# Designing a nanobody against a PIN domain protein

The target is a PIN domain protein from Spirochaetales: MKSILIDSSAWIEYFRGNEKYRYIKNLIYSNITCTNDLILTELLPSIIHRKEKHLEELLNRLTKYEMKINWNELQEIQVMNYTHGYNNIGITDLMIAQNCLQNNLKIIAQDKHFNEMAEYIPIRIYEQDKV

The starting nanobody, numbered sequentially rather than by an antibody scheme, is: QVQLQESGGGLVQPGGSLRLSCAASGSSIRLYDLGWYRQDPGKGRELVALITALGDISYAGSVKGRFTISRDNAKNTVYLEMSSLKPEDTAVYYCNARRKVKGGGSIDFWGQGTQVTVSS

A model of the two together, with the target as the first chain:
Amino acid sequence: MKSILIDSSAWIEYFRGNEKYRYIKNLIYSNITCTNDLILTELLPSIIHRKEKHLEELLNRLTKYEMKINWNELQEIQVMNYTHGYNNIGITDLMIAQNCLQNNLKIIAQDKHFNEMAEYIPIRIYEQDKV
Amino acid sequence: QVQLQESGGGLVQPGGSLRLSCAASGSSIRLYDLGWYRQDPGKGRELVALITALGDISYAGSVKGRFTISRDNAKNTVYLEMSSLKPEDTAVYYCNARRKVKGGGSIDFWGQGTQVTVSS
């Protein structure tokens, strides 16, 4: 089962060679990572433009989970965000969170918005072994 | 916030079966832990069955093997299938929705309850 979704923010850091995200290589080799069309649309245009064929092939081979949008649920989540003082969480992060909730996925992201939402929404954050 | 409406209660003979439904409105149940509680007159509410937002299920020992909780997120509804009913299962059954709040607490929402009576 492909259960670990890597957000664009974490992919970007991994491609930059940030050592904090080096473990993503092991997750890819273990064949447990997944994506969705929103993340691919955020990443692929610049990869294609720069002619980075290896990255293009890597991303296109990942399992995709269909994005089934429940707009009322996204609005509800955003109201919860505002209620907790988080006013800068964008719609794309809401859609990615919903995709994860619908498919019981763990998410890896560099940006803090998913960790913030996880305080009151049942979003699963992937945690690398710290020991 | 979420409003809960139970249905399916009634009078049934010992050994019988009954299905309770709890329809939710005003919020997506995917965001909640869902449960069924029951209450005898003059006593507190007791947890009967719980299904978390992540799909983990637990039962009170007195109903394990006889009751089944399930959720249908698409229909925004939670169910309790009750079989092999006993007189001691007689109670008002309440649907509950619980979600986390920042800082480690939680908020509970309750339905109005539905009466289940198991009597010969």
């Amino acid at each position: 089962m492909k259960s670990i979704l890597i957000d664009s923010s974490a992919w970007i850091e991994y491609f930059r060679g940030n050592e904090k995200y080096r473990y993503i290589k092991n997750l890819i080799y273990s064949n447990i990572t997944c994506t969705n069309d929103l993340i691919l649309t955020e990443l692929l245009p610049s990869i294609i433009h720069r002619k980075e064929k290896h990255l293009e092939e890597l991303l296109n081979r990942l399992t995709k989970y269909e994005m089934k949008i429940n707009w009322n649920e996204l609005q509800e989540i955003q109201v919860m965000n505002y209620t907790h003082g988080y006013n800068n969480i964008g719609i794309t992060d809401l859609m990615i969170a919903q995709n994860c909730l619908q498919n019981n996925l763990k998410i890896i992201a560099q940006d803090k918005h998913f960790n913030e939402m996880a305080e009151y929404i049942p979003i699963r954050i992937y945690e690398q072994d710290k020991v | 916030q979420v409003q809960l409406q139970e249905s399916g209660g009634g009078l049934v003979q010992p050994g019988g079966s009954l299905r309770l439904s709890c329809a939710a409105s005003g919020s997506s149940i995917r965001l909640y832990d869902l449960g069924w509680y029951r209450q005898d007159p003059g006593k507190g509410r007791e947890l009967v069955a719980l299904i978390t937002a992540l799909g983990d299920i637990s039962y009170a020992g007195s109903v394990k093997g006889r009751f089944t909780i399930s959720r249908d997120n698409a229909k925004n509804t939670v169910y309790l299938e009750m079989s092999s009913l006993k007189p001691e299962d007689t109670a008002v059954y309440y649907c509950n929705a619980r979600r986390k709040v920042k800082g480690g607490g939680s908020i509970d929402f309750w339905g109005q309850g539905t009466q289940v009576t198991v009597s010969s």

All structures and binding effects here are computed; none has been measured.

## Y32D/K102R

Is Y32D/K102R harmful or helpful? Very harmful, the prediction suggests, so the starting design remains the running best. In the binder's CDR1, Tyr32 only grazes the target's Glu76, while Lys102 in CDR3 rests against target His84 and Glu119 and hydrogen-bonds to Tyr86. The variant has no reliable modelled pose. Aspartate may be repelled by Glu76, or arginine's broad tip may fit poorly where lysine sat.

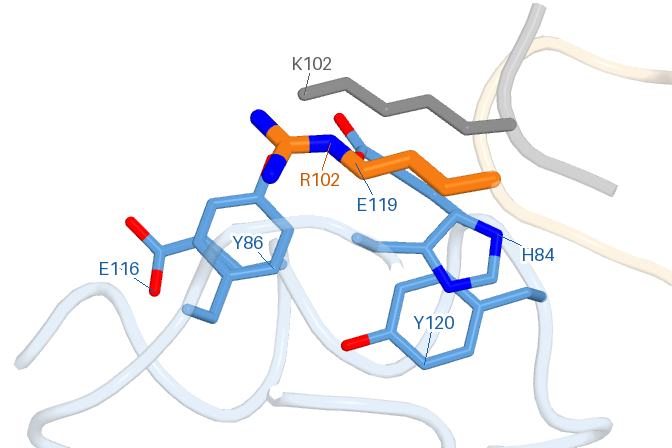
K102R laid onto the earlier pose, with the old side chain gray, the new one orange and target His84, Tyr86, Glu116, Glu119 and Tyr120 blue. The close-ups each come from a single predicted structure, whose polar contacts are dashed; some don't hold up in repeat predictions, and the text doesn't count them.

## R30L/L31F/Y32H

Does R30L/L31F/Y32H leave the binder's affinity intact? No, predicted affinity actually increases, and this design becomes the running best. All three mutations lie in CDR1. Leu30 keeps arginine's contacts with target Leu101 and Gln102 and adds Glu73. Where Leu31 touched target Glu76, Ile77 and Met80, Phe31 also reaches Glu73, Leu101 and Ile121. His32 makes no lasting contact. In CDR3, Lys102 gains a salt bridge to target Glu119, while Arg99 leaves Met80.

The larger ring plausibly covers a hydrophobic patch on the target's helices more fully, although no mutation can be credited alone.

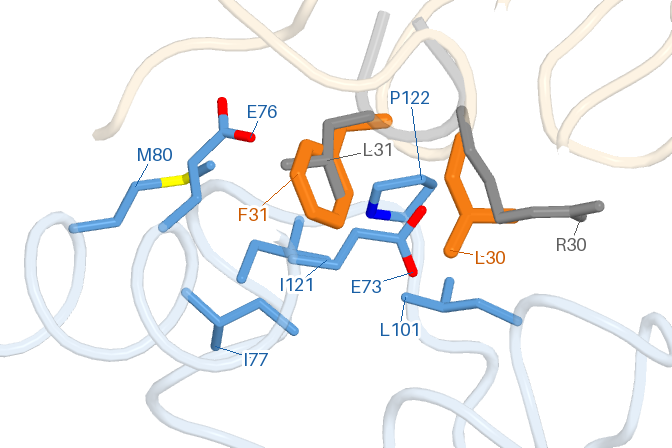
L31F and R30L among target Glu73, Glu76, Ile77, Met80, Leu101, Ile121 and Pro122.

## I29L/L54E/K102R

Is binding to the target diminished in the I29L/L54E/K102R variant? Yes, predicted binding is greatly diminished, and the mutations are dropped. No dependable pose emerges. The binder's Ile29 has no stable target contact, but may support the shape of CDR1. Leu54 in CDR2 lies against target Arg124, with its backbone hydrogen-bonded to Asn104. Glutamate there might seem a natural partner for Arg124, yet the combination fares badly. K102R, which alters the residue bridging to target Glu119, is again a suspect.

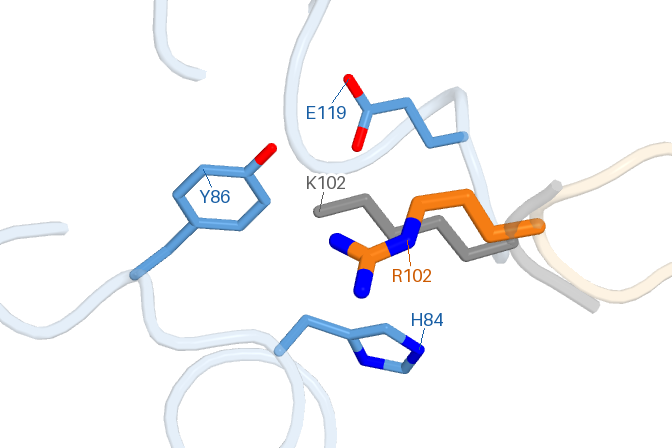
K102R laid onto the earlier pose beside target His84, Tyr86 and Glu119.

## A53S/L54Q

How does predicted affinity change with A53S/L54Q? It rises, and the running best now carries both CDR2 mutations. Ser53 sits against target Pro122, as alanine did. Gln54 preserves the contact with target Arg124 and the backbone hydrogen bond to Asn104, and adds a hydrogen bond to the backbone of Pro122. Glutamine's amide can satisfy a polar backbone group as leucine cannot, which is a likely source of the gain, though Ser53 may contribute.

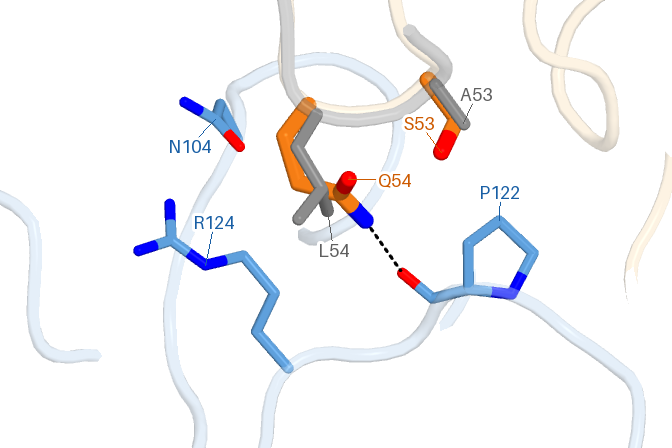
L54Q and A53S beside target Asn104, Pro122 and Arg124.

## S28G/L30F/F31L

Does S28G/L30F/F31L hurt or help? It hurts badly in the prediction, and the running best stands. Gly28 in CDR1 keeps the backbone hydrogen bond to target Glu76 but loses serine's hydrogen bond and packing with Glu73. Phe30 trades target Leu101 and Gln102 for Glu76 and Ile77, while Leu31 touches only Met80, Ile121 and Pro122.

The effects spread: binder Ser27 loses its hydrogen bond to Glu76, Ser53 leaves Pro122, and Gln54 merely touches Asn104. Moving the ring along by one position seems to unsettle both loops, though the missing serine could also be responsible.

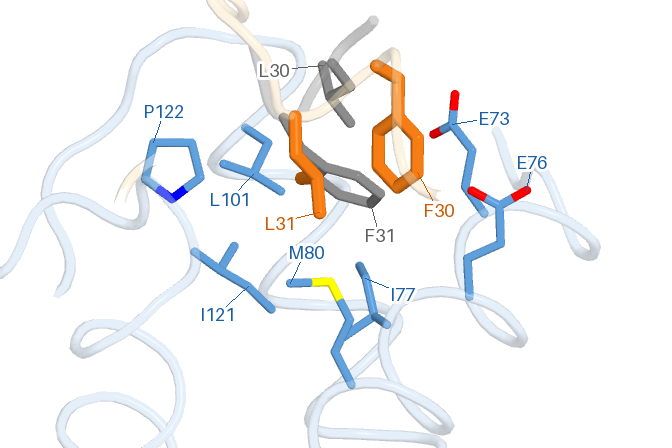
F31L and L30F with target Glu73, Glu76, Ile77, Met80, Leu101, Ile121 and Pro122.

## L30I/F31K

Does affinity survive L30I/F31K? No, predicted affinity drops sharply, and neither mutation is kept. Binder Leu30 and Phe31 share the surface around target Leu101, and the variant cannot be placed there with confidence. Lysine would bring a charge to Ile77, Met80 and Ile121, which is probably costly. Isoleucine branches closer to the backbone than leucine and may also fit differently.

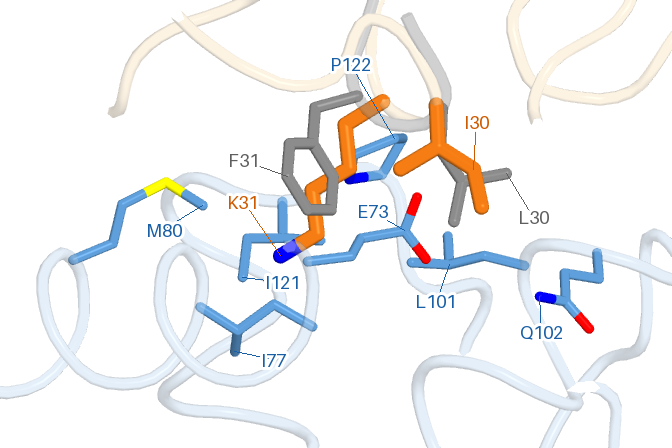
F31K and L30I laid onto the earlier pose near target Glu73, Ile77, Met80, Leu101, Gln102, Ile121 and Pro122.

## S27K/S28H/K100A

Is binding weakened in the S27K/S28H/K100A variant? Yes, modelled binding is much weaker, so the running best is unchanged. The binder's Ser27 hydrogen-bonds to target Glu76, and Ser28 to both Glu73 and Glu76. Lys100 in CDR3 hydrogen-bonds to the backbone of target Ala118 and lies along Glu119 and Tyr120. The variant's pose is uncertain. Alanine lacks lysine's reach, and larger residues may crowd the spaces the serines occupy.

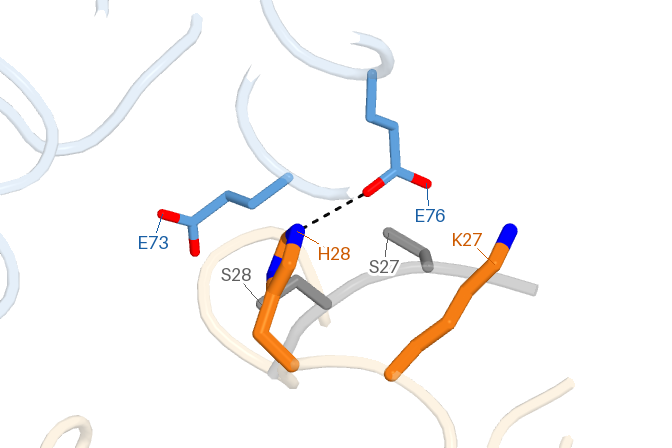
S28H and S27K facing target Glu73 and Glu76.

## S28P/K102R

What happens to predicted affinity with S28P/K102R? It falls steeply, and the design is set aside. No trustworthy pose is found, but chemistry suggests a cause. Proline has neither a hydroxyl nor a backbone NH to donate, so it is ill equipped to replace binder Ser28 against target Glu73 and Glu76. Arg102 may add to the damage, even though it retains the positive charge that pairs with target Glu119.

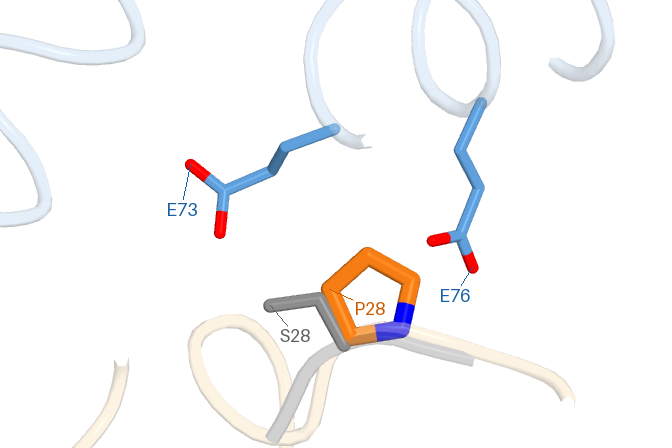
S28P laid onto the earlier pose next to target Glu73 and Glu76.

## S28H/K100I

Is S28H/K100I harmful or helpful? Strongly harmful, according to the prediction, and it is not carried forward. With binder Ser27 left in place, there is still no convincing pose. Histidine may be too bulky for Ser28's position against target Glu73. Isoleucine offers a hydrophobic surface for target Tyr120, but its side chain cannot hydrogen-bond to Ala118. Either change could explain the result.

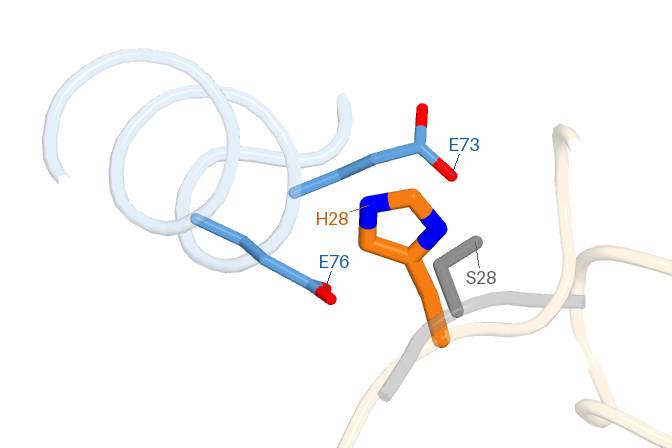
S28H laid onto the earlier pose alongside target Glu73 and Glu76.

## L30R/F31L/K100R

Does L30R/F31L/K100R preserve affinity? No, computed affinity drops a long way, and the running best holds. Binder positions 30 and 31 return to their starting residues. Arg30 forms a salt bridge with target Glu73 and stays on Leu101, but Leu31 retains only Glu76 and Ile77. Arg100 keeps target Tyr120 while losing Glu119 and the hydrogen bond to Ala118.

Elsewhere, binder Lys102 regains a hydrogen bond to Tyr86, but Gln54 loses those to Asn104 and Pro122. A new salt bridge apparently cannot make up for so much lost packing and hydrogen bonding.

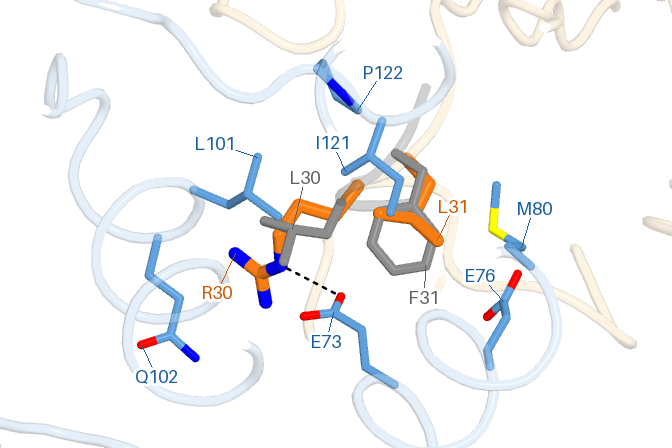
F31L and L30R amid target Glu73, Glu76, Met80, Leu101, Gln102, Ile121 and Pro122.

## S27N/S28R

Is binding diminished in the S27N/S28R variant? Yes, predicted binding is severely diminished, and both serines stay. Only the binder residues hydrogen-bonded to target Glu73 and Glu76 change, yet the model no longer settles on a pose. Asparagine can donate hydrogen bonds and arginine complements an acid, so size and geometry may matter more here than charge.

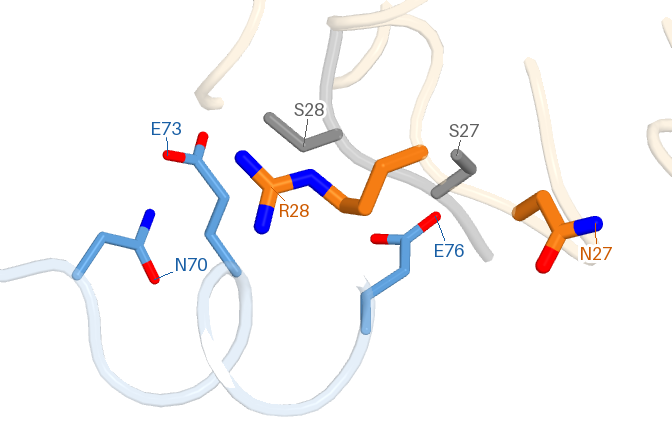
S28R and S27N near target Asn70, Glu73 and Glu76.

## S28T/F31S/S53T

How does predicted affinity respond to S28T/F31S/S53T? It falls heavily, leaving the running best in place. The variant has no well-defined pose. Each threonine keeps a hydroxyl but adds a methyl group, at binder positions facing target Glu73 and Pro122. The more drastic change is F31S, which probably leaves the patch around target Ile77, Met80 and Ile121 uncovered. Whether either threonine alone is tolerated remains open.

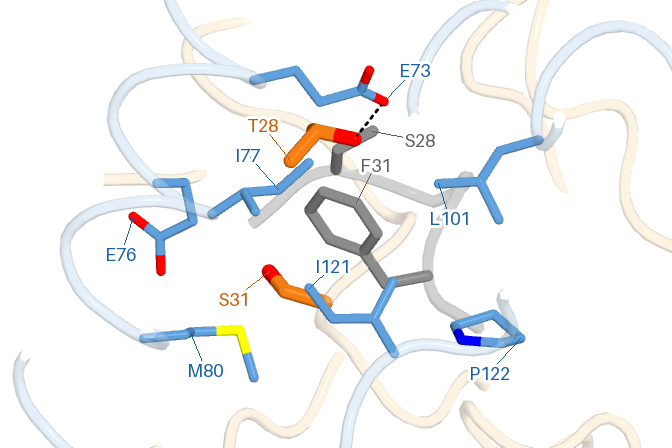
F31S and S28T with target Glu73, Glu76, Ile77, Met80, Leu101, Ile121 and Pro122.

## G26N/S27N

Does G26N/S27N hurt or help? It is predicted to hurt considerably, and the pair is discarded. At the start of CDR1, Gly26 just brushes target Glu76 and Ser27 hydrogen-bonds to it. With no credible pose for the variant, the cause is unclear. Asparagine may misplace that hydrogen bond, or the loop may need glycine's backbone freedom.

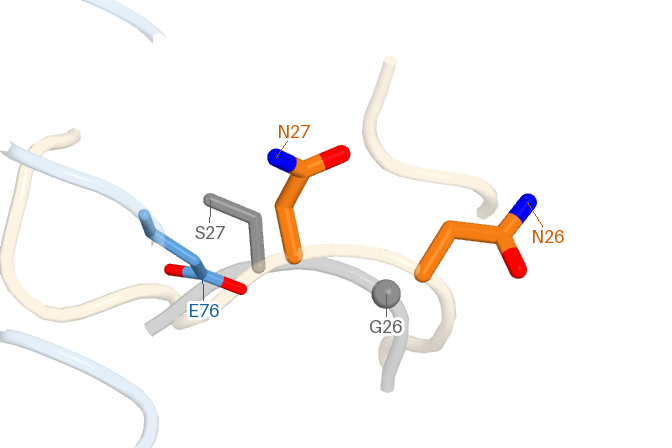
S27N and G26N beside target Glu76.

## G26D/F31R

Does G26D/F31R leave affinity intact? No, expected affinity drops markedly, and the running best is retained. Again the placement is unreliable. Aspartate removes the binder's glycine and puts a negative charge near target Glu76. Arginine, like lysine before it, replaces Phe31 with a charged group over largely hydrophobic residues. Both look like poor matches.

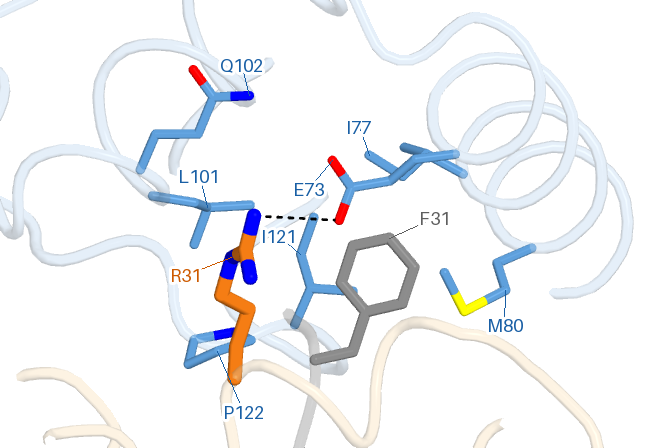
F31R near target Glu73, Ile77, Met80, Leu101, Gln102, Ile121 and Pro122.

## S28N/L30F/Q54G

Is binding reduced in the S28N/L30F/Q54G variant? Yes, predicted binding is far lower, and these mutations are rejected. The model offers no firm pose. Asn28 may disturb the binder's hydrogen bonds to target Glu73 and Glu76, and Phe30 may crowd Phe31 near target Leu101. Gly54 has no side chain to reach target Pro122 or Arg124.

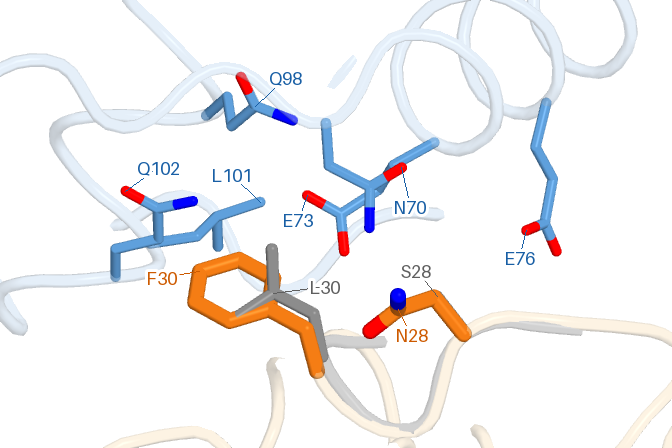
L30F and S28N laid onto the earlier pose by target Asn70, Glu73, Glu76, Gln98, Leu101 and Gln102.

## The final design and what the target wants

The best design overall carries R30L/L31F/Y32H/A53S/L54Q. Its modelled interface is confident, and it is predicted to bind far better than the starting nanobody.

Its sequence is: QVQLQESGGGLVQPGGSLRLSCAASGSSILFHDLGWYRQDPGKGRELVALITSQGDISYAGSVKGRFTISRDNAKNTVYLEMSSLKPEDTAVYYCNARRKVKGGGSIDFWGQGTQVTVSS

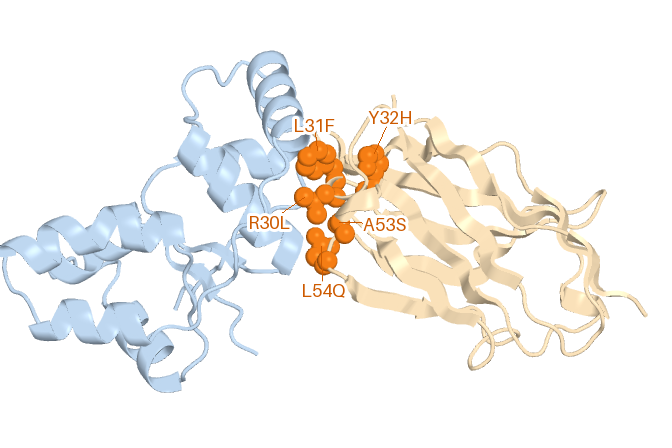
The whole final complex, with the target pale blue, the binder pale orange and the side chains that differ from the start as orange spheres.

In CDR1, the predictions favor an aromatic Phe31 over the target's Ile77, Met80, Leu101 and Ile121, with an aliphatic Leu30 beside it. They also favor small hydrogen-bond donors, Ser27 and Ser28, against target Glu73 and Glu76. In CDR2, they favor a small Ser53 on target Pro122 and a neutral, polar Gln54 that reaches its backbone. In CDR3, they favor keeping Lys100 by target Ala118 and Tyr120, and Lys102 paired with Glu119.

They argue against smaller or charged residues at binder position 31, a ring at 30, replacing Gly26 or either of Ser27 and Ser28, and exchanging these lysines even for arginine. Because every design combines mutations, these preferences are inferred from patterns, and none is established for a single residue alone.